# Substitutions in a nanobody against an ArsR/SmtB family transcription factor

The target was an ArsR/SmtB family transcription factor from Novosphingobium, possibly a single domain of it, and the binder was a nanobody. All structures and binding effects here, however plausible, were computed rather than measured.

Target sequence: MDKIKAIGMMSALAQPTRLDVFLTLSRIGPEGLSVGELAKLMETLPNSMSTHLAILARAGVVTPSRVGRVVTYAVDPDAAKSLAVFLLEGGREA

Starting nanobody: QVQLVESGGGLVQVGGSLRLSCVVSGSVTNIEAMGWYRQAPGKRREMVADIDKDGSTLYAGSVKGRFTISRDNAKKTSYLQMNNVKPEDTGVYYCRLGWGDYYWGQGTQVTVSS

Modelled complex:
Amino acid sequence: MDKIKAIGMMSALAQPTRLDVFLTLSRIGPEGLSVGELAKLMETLPNSMSTHLAILARAGVVTPSRVGRVVTYAVDPDAAKSLAVFLLEGGREA
Amino acid sequence: QVQLVESGGGLVQVGGSLRLSCVVSGSVTNIEAMGWYRQAPGKRREMVADIDKDGSTLYAGSVKGRFTISRDNAKKTSYLQMNNVKPEDTGVYYCRLGWGDYYWGQGTQVTVSS
Repeated sequence: MDKIKAIGMMSALAQPTRLDVFLTLSRIGPEGLSVGELAKLMETLPNSMSTHLAILARAGVVTPSRVGRVVTYAVDPDAAKSLAVFLLEGGREA
Repeated sequence: QVQLVESGGGLVQVGGSLRLSCVVSGSVTNIEAMGWYRQAPGKRREMVADIDKDGSTLYAGSVKGRFTISRDNAKKTSYLQMNNVKPEDTGVYYCRLGWGDYYWGQGTQVTVSS
């Protein structure tokens, strides 16, 4: 993981609602949750939740997927692990 | 091996109550989150309730105020108390582990009849 990607991910997570979304989706796992489910859990308007998820997805924190007619979001486990390793190793990959 | 076994499903009348249990067995040292999902015929599996090791709960809007999740960490068991059940609560209920070890149970049928 390079510095630019790490900054992008950290910037996306540096907001209370988006951090709560990340933590909730991490807890839920690969099944993920829909925009509507997340909006209700976070007591946030669906349009506001869609914007938060778009920011997280652009940064590579979450990945959308289609289950029937419903789009769900789940944490990208490889991206989250890569950021964790980057922070633990001080930006060095070896 | 980790196994999740649901029990307590069955037939219940509208407005009635039912209690589901999920027992985790096998080589698991730390259970972070335990959850309940349900699936009606022709629909996707949806989250119903989830409980963290610290007792923090999440509820789907459709069950909030009617269902209660709890856990007994010593017994590696979660419980879903279903009160005031409605026809839309009919489905197969699955328990699940979250936070990195994403195991599923085999499911238990709940049928709400009028």

The target site comprised helical residues Thr24, Ser26, Arg27, Ile28, Glu37, Lys40 and Leu41, loop residues Gly29, Pro30, Glu31, Leu33, Ser34 and Glu43, and strand residues Val67, Val70 and Thr72. Numbering is sequential along each chain and follows no antibody scheme.

All substitutions were in the nanobody. Each variant was built on and compared with the reference, the best design up to that point.

## Variant 1: threonine 57 to valine, tyrosine 102 to phenylalanine

Thr57 in CDR2 grazed target Arg27, and Tyr102 in CDR3 lay against target Gly29 and Pro30. The pair was predicted to improve binding and became the reference. Both positions kept their contacts without their hydroxyls, while binder Asp52 gained a salt bridge to Arg27, which may explain the benefit.

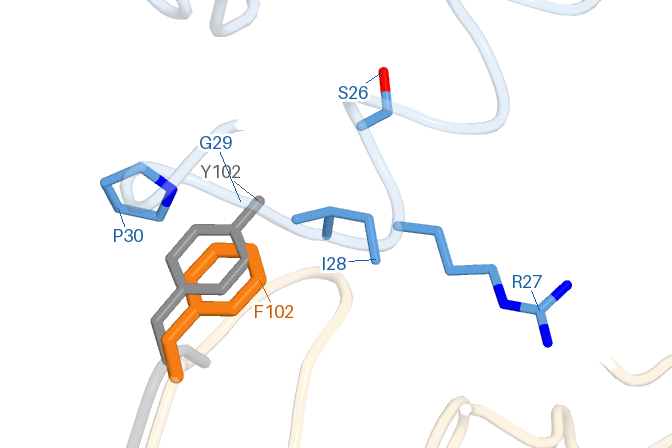
Tyrosine 102 to phenylalanine near target Gly29 and Pro30, with the old side chain gray, the new one orange and target residues blue. The close-ups each come from a single predicted structure, whose polar contacts are dashed; a bond that most other predictions lack is treated as absent in the text.

## Variant 2: isoleucine 51 to arginine, arginine 96 to asparagine

Ile51 in CDR2 brushed target Arg27, and Arg96 in CDR3 hydrogen-bonded to the backbone of target Ile28. Predicted affinity fell sharply, and no reliable complex emerged. Asparagine may have been too short for that bond, or the added arginine may have disturbed CDR2.

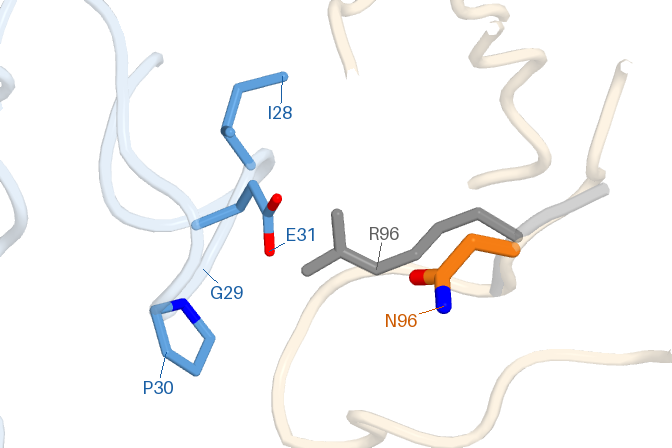
Arginine 96 to asparagine, overlaid on the reference pose near target Ile28 and Glu31.

## Variant 3: aspartate 50 to glutamate, valine 57 to glycine

Asp50 in CDR2 held target Arg27 through a salt bridge, a backbone hydrogen bond and packing, whereas Val57 only skimmed it. The substitutions were predicted to impair binding severely, leaving the pose uncertain. Glutamate's extra length may have misplaced the charge, and glycine could have loosened the loop.

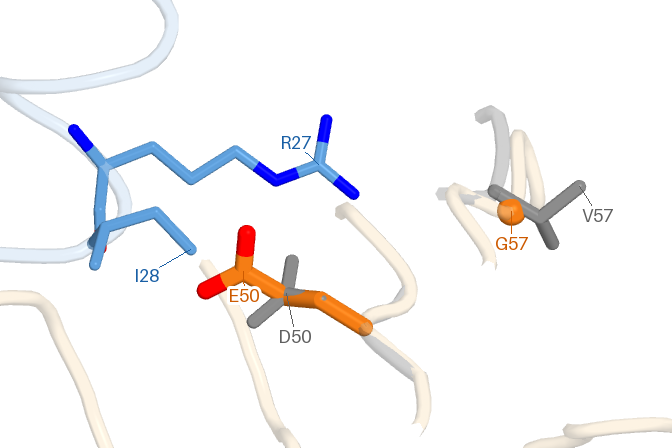
Aspartate 50 to glutamate and valine 57 to glycine, overlaid on the reference pose near target Arg27.

## Variant 4: tyrosine 59 to phenylalanine, arginine 96 to leucine

Tyr59 in CDR2 lightly touched target Leu41, and Arg96 bonded to the target's Ile28 backbone. Predicted affinity dropped steeply, with no dependable pose. Leucine's side chain cannot donate a hydrogen bond, making it the likelier cause.

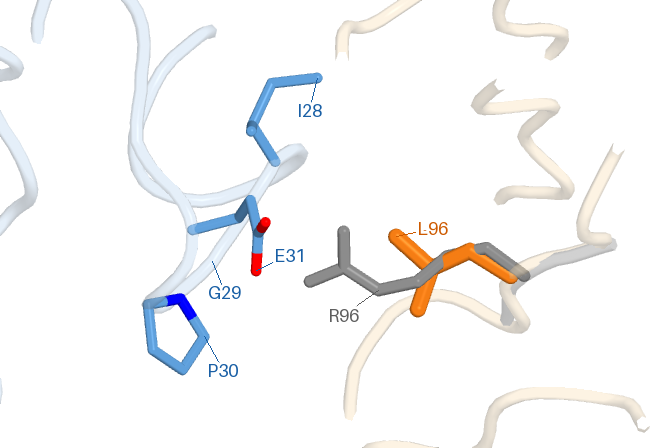
Arginine 96 to leucine, overlaid on the reference pose near target Ile28 and Glu31.

## Variant 5: valine 57 to glutamate, glycine 98 to glutamine

Val57 and CDR3's Gly98 both sat at the fringe of target Arg27. Predicted affinity rose, and this variant became the reference. Both new residues stayed peripheral. Binder Arg45 gained a salt bridge to target Glu31, and binder Met47 shifted from target Leu41 to Ile28, while binder Asp52 lost its bridge and Trp99 its packing with Arg27. The benefit was probably indirect.

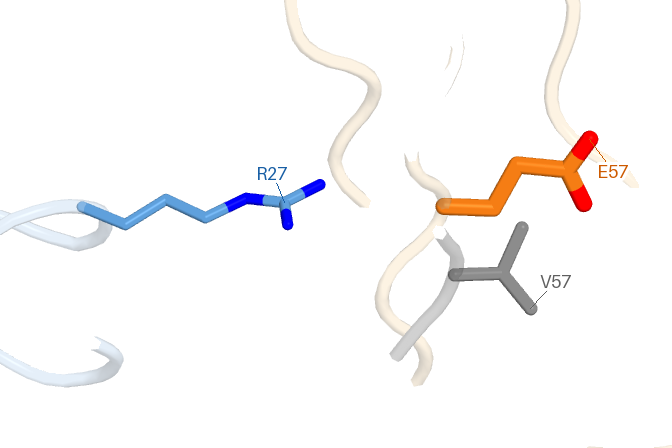
Valine 57 to glutamate near target Arg27.

## Variant 6: aspartate 50 to asparagine, phenylalanine 102 to aspartate

Asp50 paired with target Arg27, and Phe102 covered target Gly29 and Pro30. This combination was predicted to impair binding greatly and gave no trustworthy pose. Either loss could have sufficed: asparagine lacks the charge for a salt bridge, and aspartate offers proline no ring to rest against.

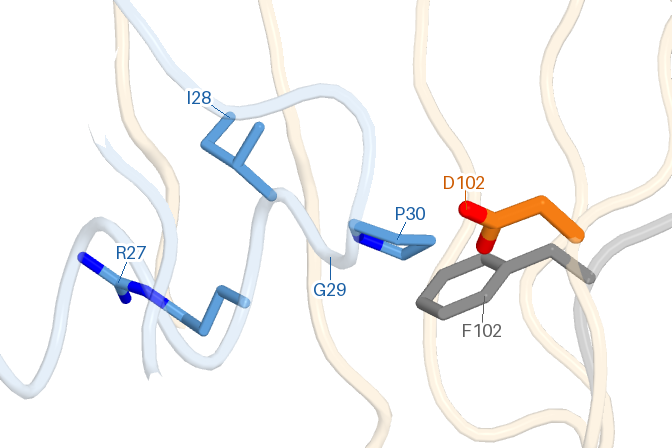
Phenylalanine 102 to aspartate near target Gly29 and Pro30.

## Variant 7: leucine 58 to serine, phenylalanine 102 to tyrosine

Leu58 in CDR2 nestled among target Arg27, Ile28 and Leu41, while Phe102 met target Gly29 and Pro30. Predicted affinity fell heavily, and the binder could not be placed reliably. Since the starting design accommodated Tyr102, small, polar serine on a largely hydrophobic patch was the stronger suspect.

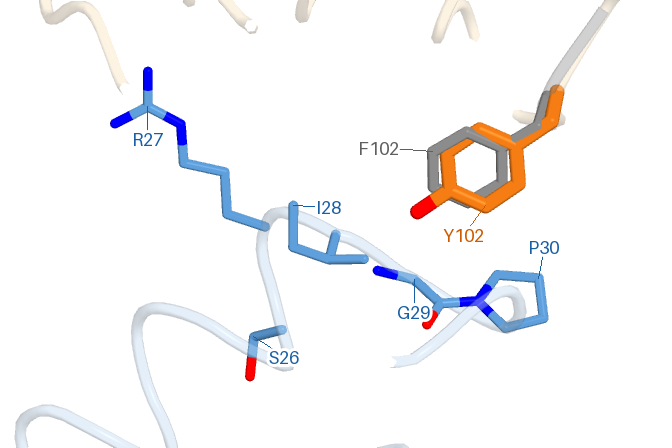
Phenylalanine 102 to tyrosine, overlaid on the reference pose near target Gly29 and Pro30.

## Variant 8: aspartate 50 to glutamate, arginine 96 to lysine

Asp50 formed a salt bridge with target Arg27, and Arg96 bonded to the target's Ile28 backbone. Although both charges were conserved, the pair was predicted to impair binding severely, with no credible pose. Side-chain length and shape apparently mattered at one or both positions.

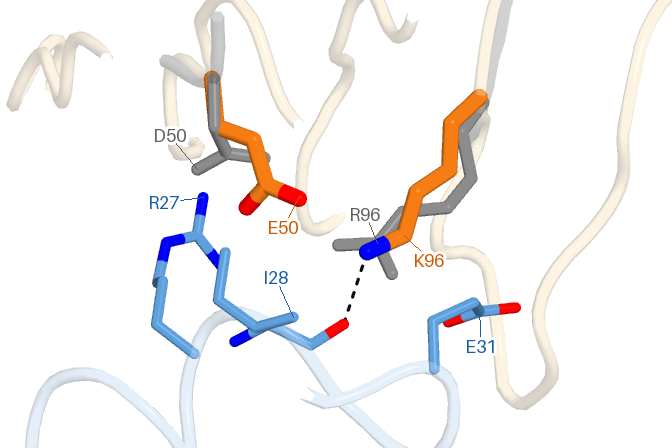
Arginine 96 to lysine and aspartate 50 to glutamate near target Arg27, Ile28 and Glu31.

## Variant 9: leucine 58 to methionine, tyrosine 59 to histidine

Leu58 contacted target Arg27, Ile28 and Leu41, and Tyr59 grazed Leu41. Predicted affinity was essentially unchanged, so the reference stood. Met58 kept Arg27 and Ile28 but lost Leu41, His59 remained marginal, and binder Asp52 regained its bridge to Arg27. Flexible, hydrophobic methionine seemed an adequate stand-in for leucine.

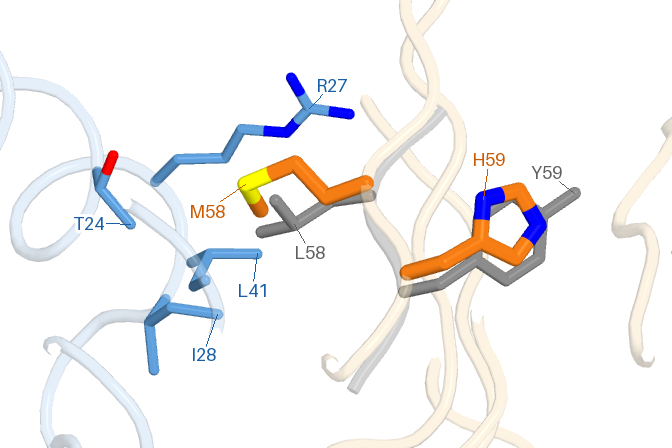
Leucine 58 to methionine and tyrosine 59 to histidine near target Arg27, Ile28 and Leu41.

## Variant 10: glutamate 57 to alanine, phenylalanine 102 to tyrosine

Glu57 skimmed target Arg27, and Phe102 rested on target Gly29 and Pro30. Predicted affinity held steady, and the reference was retained. The contacts persisted, suggesting that position 57 needed no charge and that either ring suited position 102.

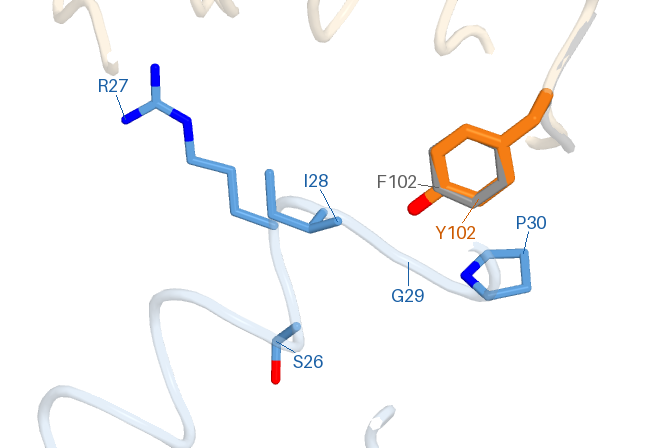
Phenylalanine 102 to tyrosine near target Gly29 and Pro30.

## Variant 11: glutamate 57 to valine, tyrosine 59 to histidine

Glu57 and Tyr59 made only glancing contact with target Arg27 and Leu41, respectively. The substitutions were predicted to improve binding and were carried forward. Both positions stayed peripheral, and binder Asp52 recovered its bridge to Arg27. That bridge had also returned in variant 9 without benefit, so the contacts did not fully explain the gain.

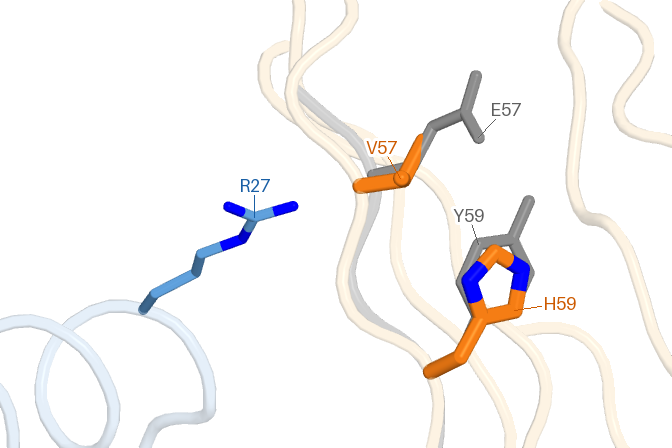
Glutamate 57 to valine and tyrosine 59 to histidine near target Arg27.

## Variant 12: alanine 33 to glutamate, glutamine 98 to arginine

Ala33 in CDR1 had no steady target contact, and Gln98 brushed target Arg27. Predicted affinity rose, making this the new reference. Glu33 packed against Arg27, and Arg98 hydrogen-bonded to the backbone of target Ser26. Binder Asp50 also packed against Arg27 again, though binder Met47 left target Ile28. Either longer side chain may have helped, glutamate by complementing Arg27's charge and arginine by reaching the backbone.

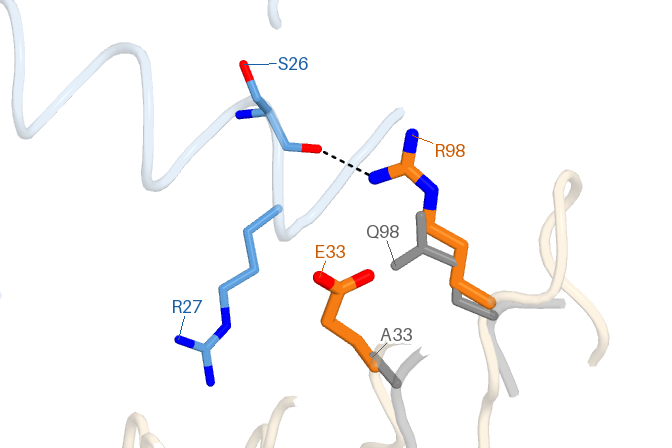
Glutamine 98 to arginine and alanine 33 to glutamate near target Ser26 and Arg27.

## Variant 13: leucine 58 to phenylalanine, histidine 59 to glutamine

Leu58 lay against target Arg27 and Leu41, and His59 grazed Leu41. A large fall in predicted affinity followed, without a settled pose. A rigid ring may have fitted poorly where leucine and methionine had served, although Gln59 could have contributed.

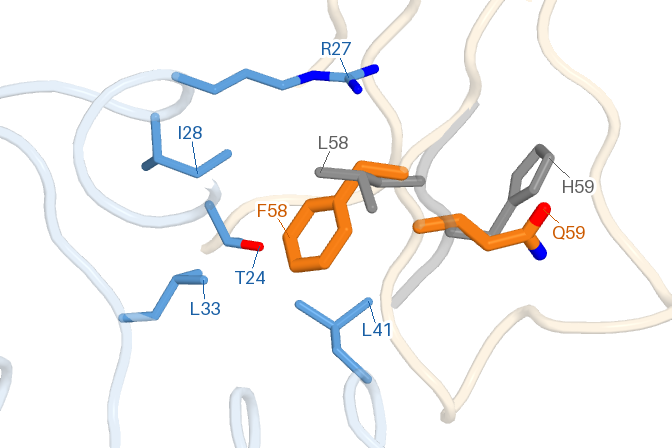
Leucine 58 to phenylalanine and histidine 59 to glutamine, overlaid on the reference pose near target Arg27 and Leu41.

## Variant 14: leucine 58 to tryptophan, arginine 98 to glutamine

Leu58 touched target Arg27 and Leu41, while Arg98 bonded to the target's Ser26 backbone. The pair was predicted to impair binding greatly, and no reliable complex formed. Earlier references had tolerated Gln98, which pointed toward crowding by tryptophan.

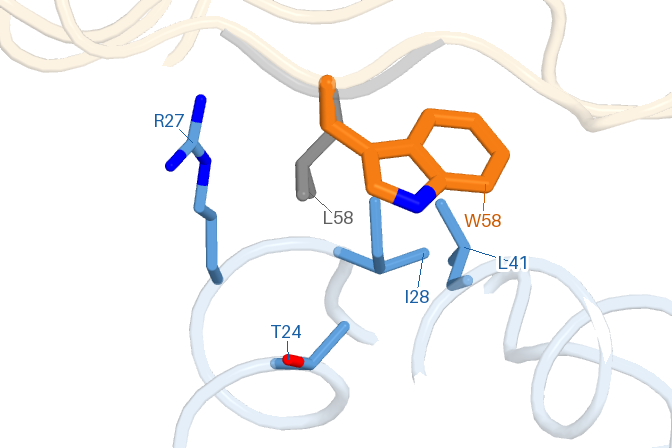
Leucine 58 to tryptophan, overlaid on the reference pose near target Arg27 and Leu41.

## Variant 15: glutamate 33 to phenylalanine, aspartate 50 to glutamate

Both old residues packed against target Arg27, with Asp50 adding a salt bridge and a backbone hydrogen bond. Predicted affinity fell sharply. Phe33 still packed there, but Glu50 kept only the bridge. Binder Asp52 lost its own bridge, and binder Met47 lost target Leu41. The bulkier pair probably distorted the fit around Arg27.

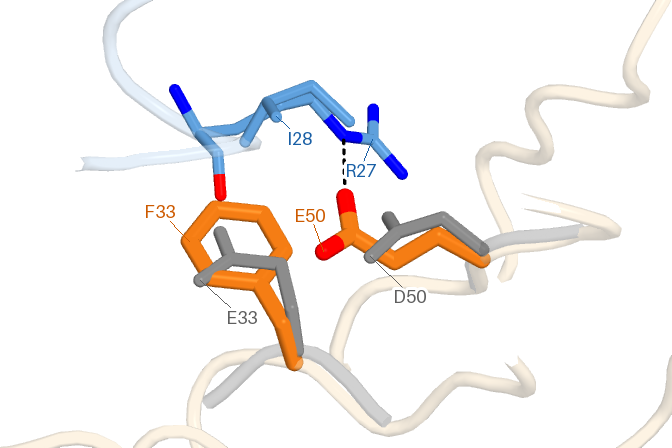
Aspartate 50 to glutamate and glutamate 33 to phenylalanine near target Arg27 and Ile28.

## Variant 16: leucine 58 to proline, phenylalanine 102 to tyrosine

Leu58 met target Arg27 and Leu41, and Phe102 spanned target Ile28, Gly29 and Pro30. The variant was predicted to impair binding severely and lacked a convincing pose. With tyrosine tolerated in variant 10, proline was the likelier cause, since it shortens the side chain and constrains the backbone.

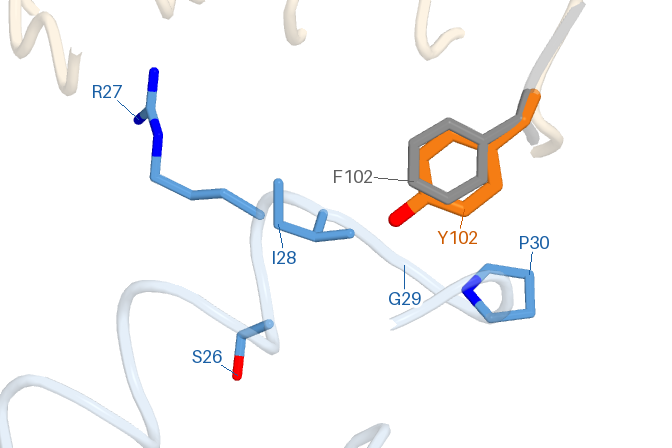
Phenylalanine 102 to tyrosine near target Ile28, Gly29 and Pro30.

## Variant 17: serine 56 to threonine, arginine 98 to glutamine

Ser56 in CDR2 made backbone and side-chain hydrogen bonds with target Arg27, and Arg98 bonded to the target's Ser26 backbone. Predicted affinity dropped steeply. Thr56 kept only the backbone bond, and Gln98 merely grazed Arg27. Binder Glu33 gained a salt bridge to Arg27, but Asp52 lost its bridge and Asp50 its backbone bond and packing. Threonine's methyl group may have upset this network, compounding the loss at Ser26.

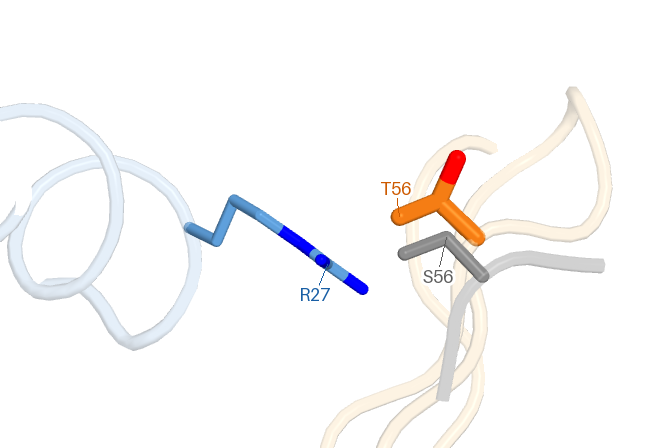
Serine 56 to threonine near target Arg27.

## Variant 18: isoleucine 51 to leucine, aspartate 52 to threonine

Ile51 brushed target Arg27, while Asp52 in CDR2 packed against it and formed a salt bridge. The substitutions were predicted to impair binding. Both new residues only skimmed Arg27, and binder Glu33 and Asp50 stopped packing against it. Removing the negative charge plausibly loosened the surrounding fit.

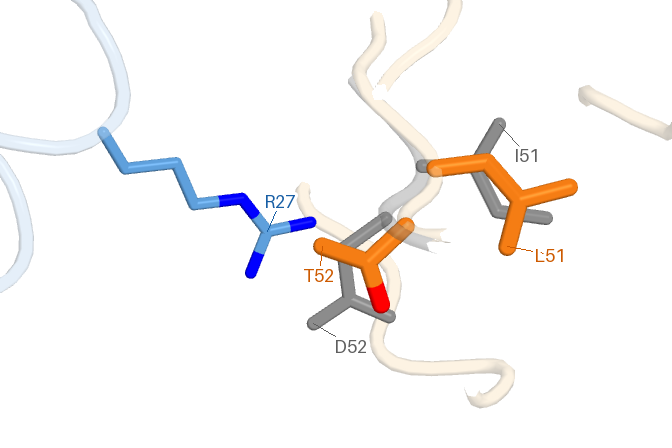
Aspartate 52 to threonine and isoleucine 51 to leucine near target Arg27.

## Variant 19: isoleucine 51 to tryptophan, leucine 58 to asparagine

Ile51 lightly touched target Arg27, and Leu58 lay against target Arg27 and Leu41. Predicted affinity fell greatly, leaving no dependable pose. Tryptophan may have crowded CDR2, or polar asparagine may have matched the hydrophobic patch poorly.

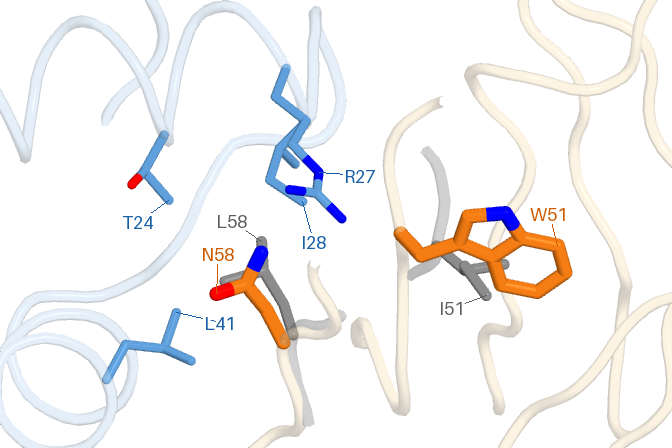
Leucine 58 to asparagine and isoleucine 51 to tryptophan, overlaid on the reference pose near target Arg27 and Leu41.

## The resulting design and what the target wants

Variant 12 was the best overall, with predicted affinity far above the start and a moderately confident modelled interface. Its new residues were Glu33, Val57, His59, Arg98 and Phe102.

Final nanobody: QVQLVESGGGLVQVGGSLRLSCVVSGSVTNIEEMGWYRQAPGKRREMVADIDKDGSVLHAGSVKGRFTISRDNAKKTSYLQMNNVKPEDTGVYYCRLRWGDFYWGQGTQVTVSS

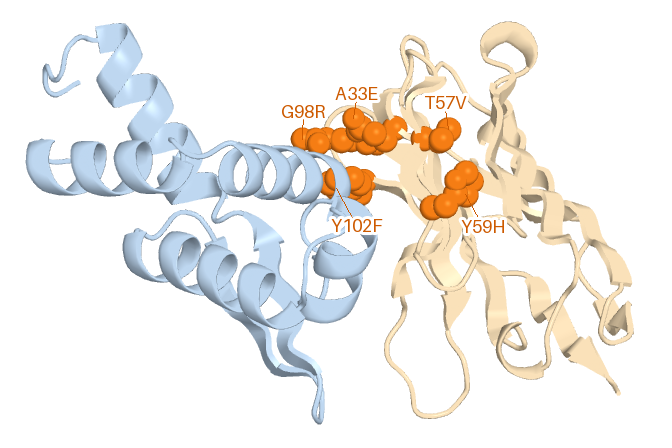
The final complex, with the target pale blue, the binder pale orange and side chains that differ from the start as orange spheres.

The predictions favored a close-fitting, acidic cradle for target Arg27, built from binder Asp50, Asp52, Ser56 and Glu33. Beside it, they favored a medium-sized, nonaromatic hydrophobic residue at binder position 58, leucine or methionine. In CDR3, the preferred residues were arginines at 96 and 98, reaching the target backbone at Ile28 and Ser26, and an aromatic ring at 102 over target Gly29 and Pro30. Binder positions 57 and 59 were peripheral and more permissive.

The binder's framework, never varied, supplied salt bridges from Arg44, Arg45 and Lys64 to target Glu37, Glu31 and Glu43, respectively. Its Met47 packed against target Leu33 and Leu41, and its Tyr37 and Trp104 against target Glu31.

Because substitutions came in pairs, individual effects remained inferences. With that limit, the predictions argued against lengthening or neutralizing binder Asp50, removing the charge at 52, replacing Ser56 or Arg96, and putting aromatic, polar or proline residues at 58. Around target Arg27, they favored exact fit as well as complementary charge.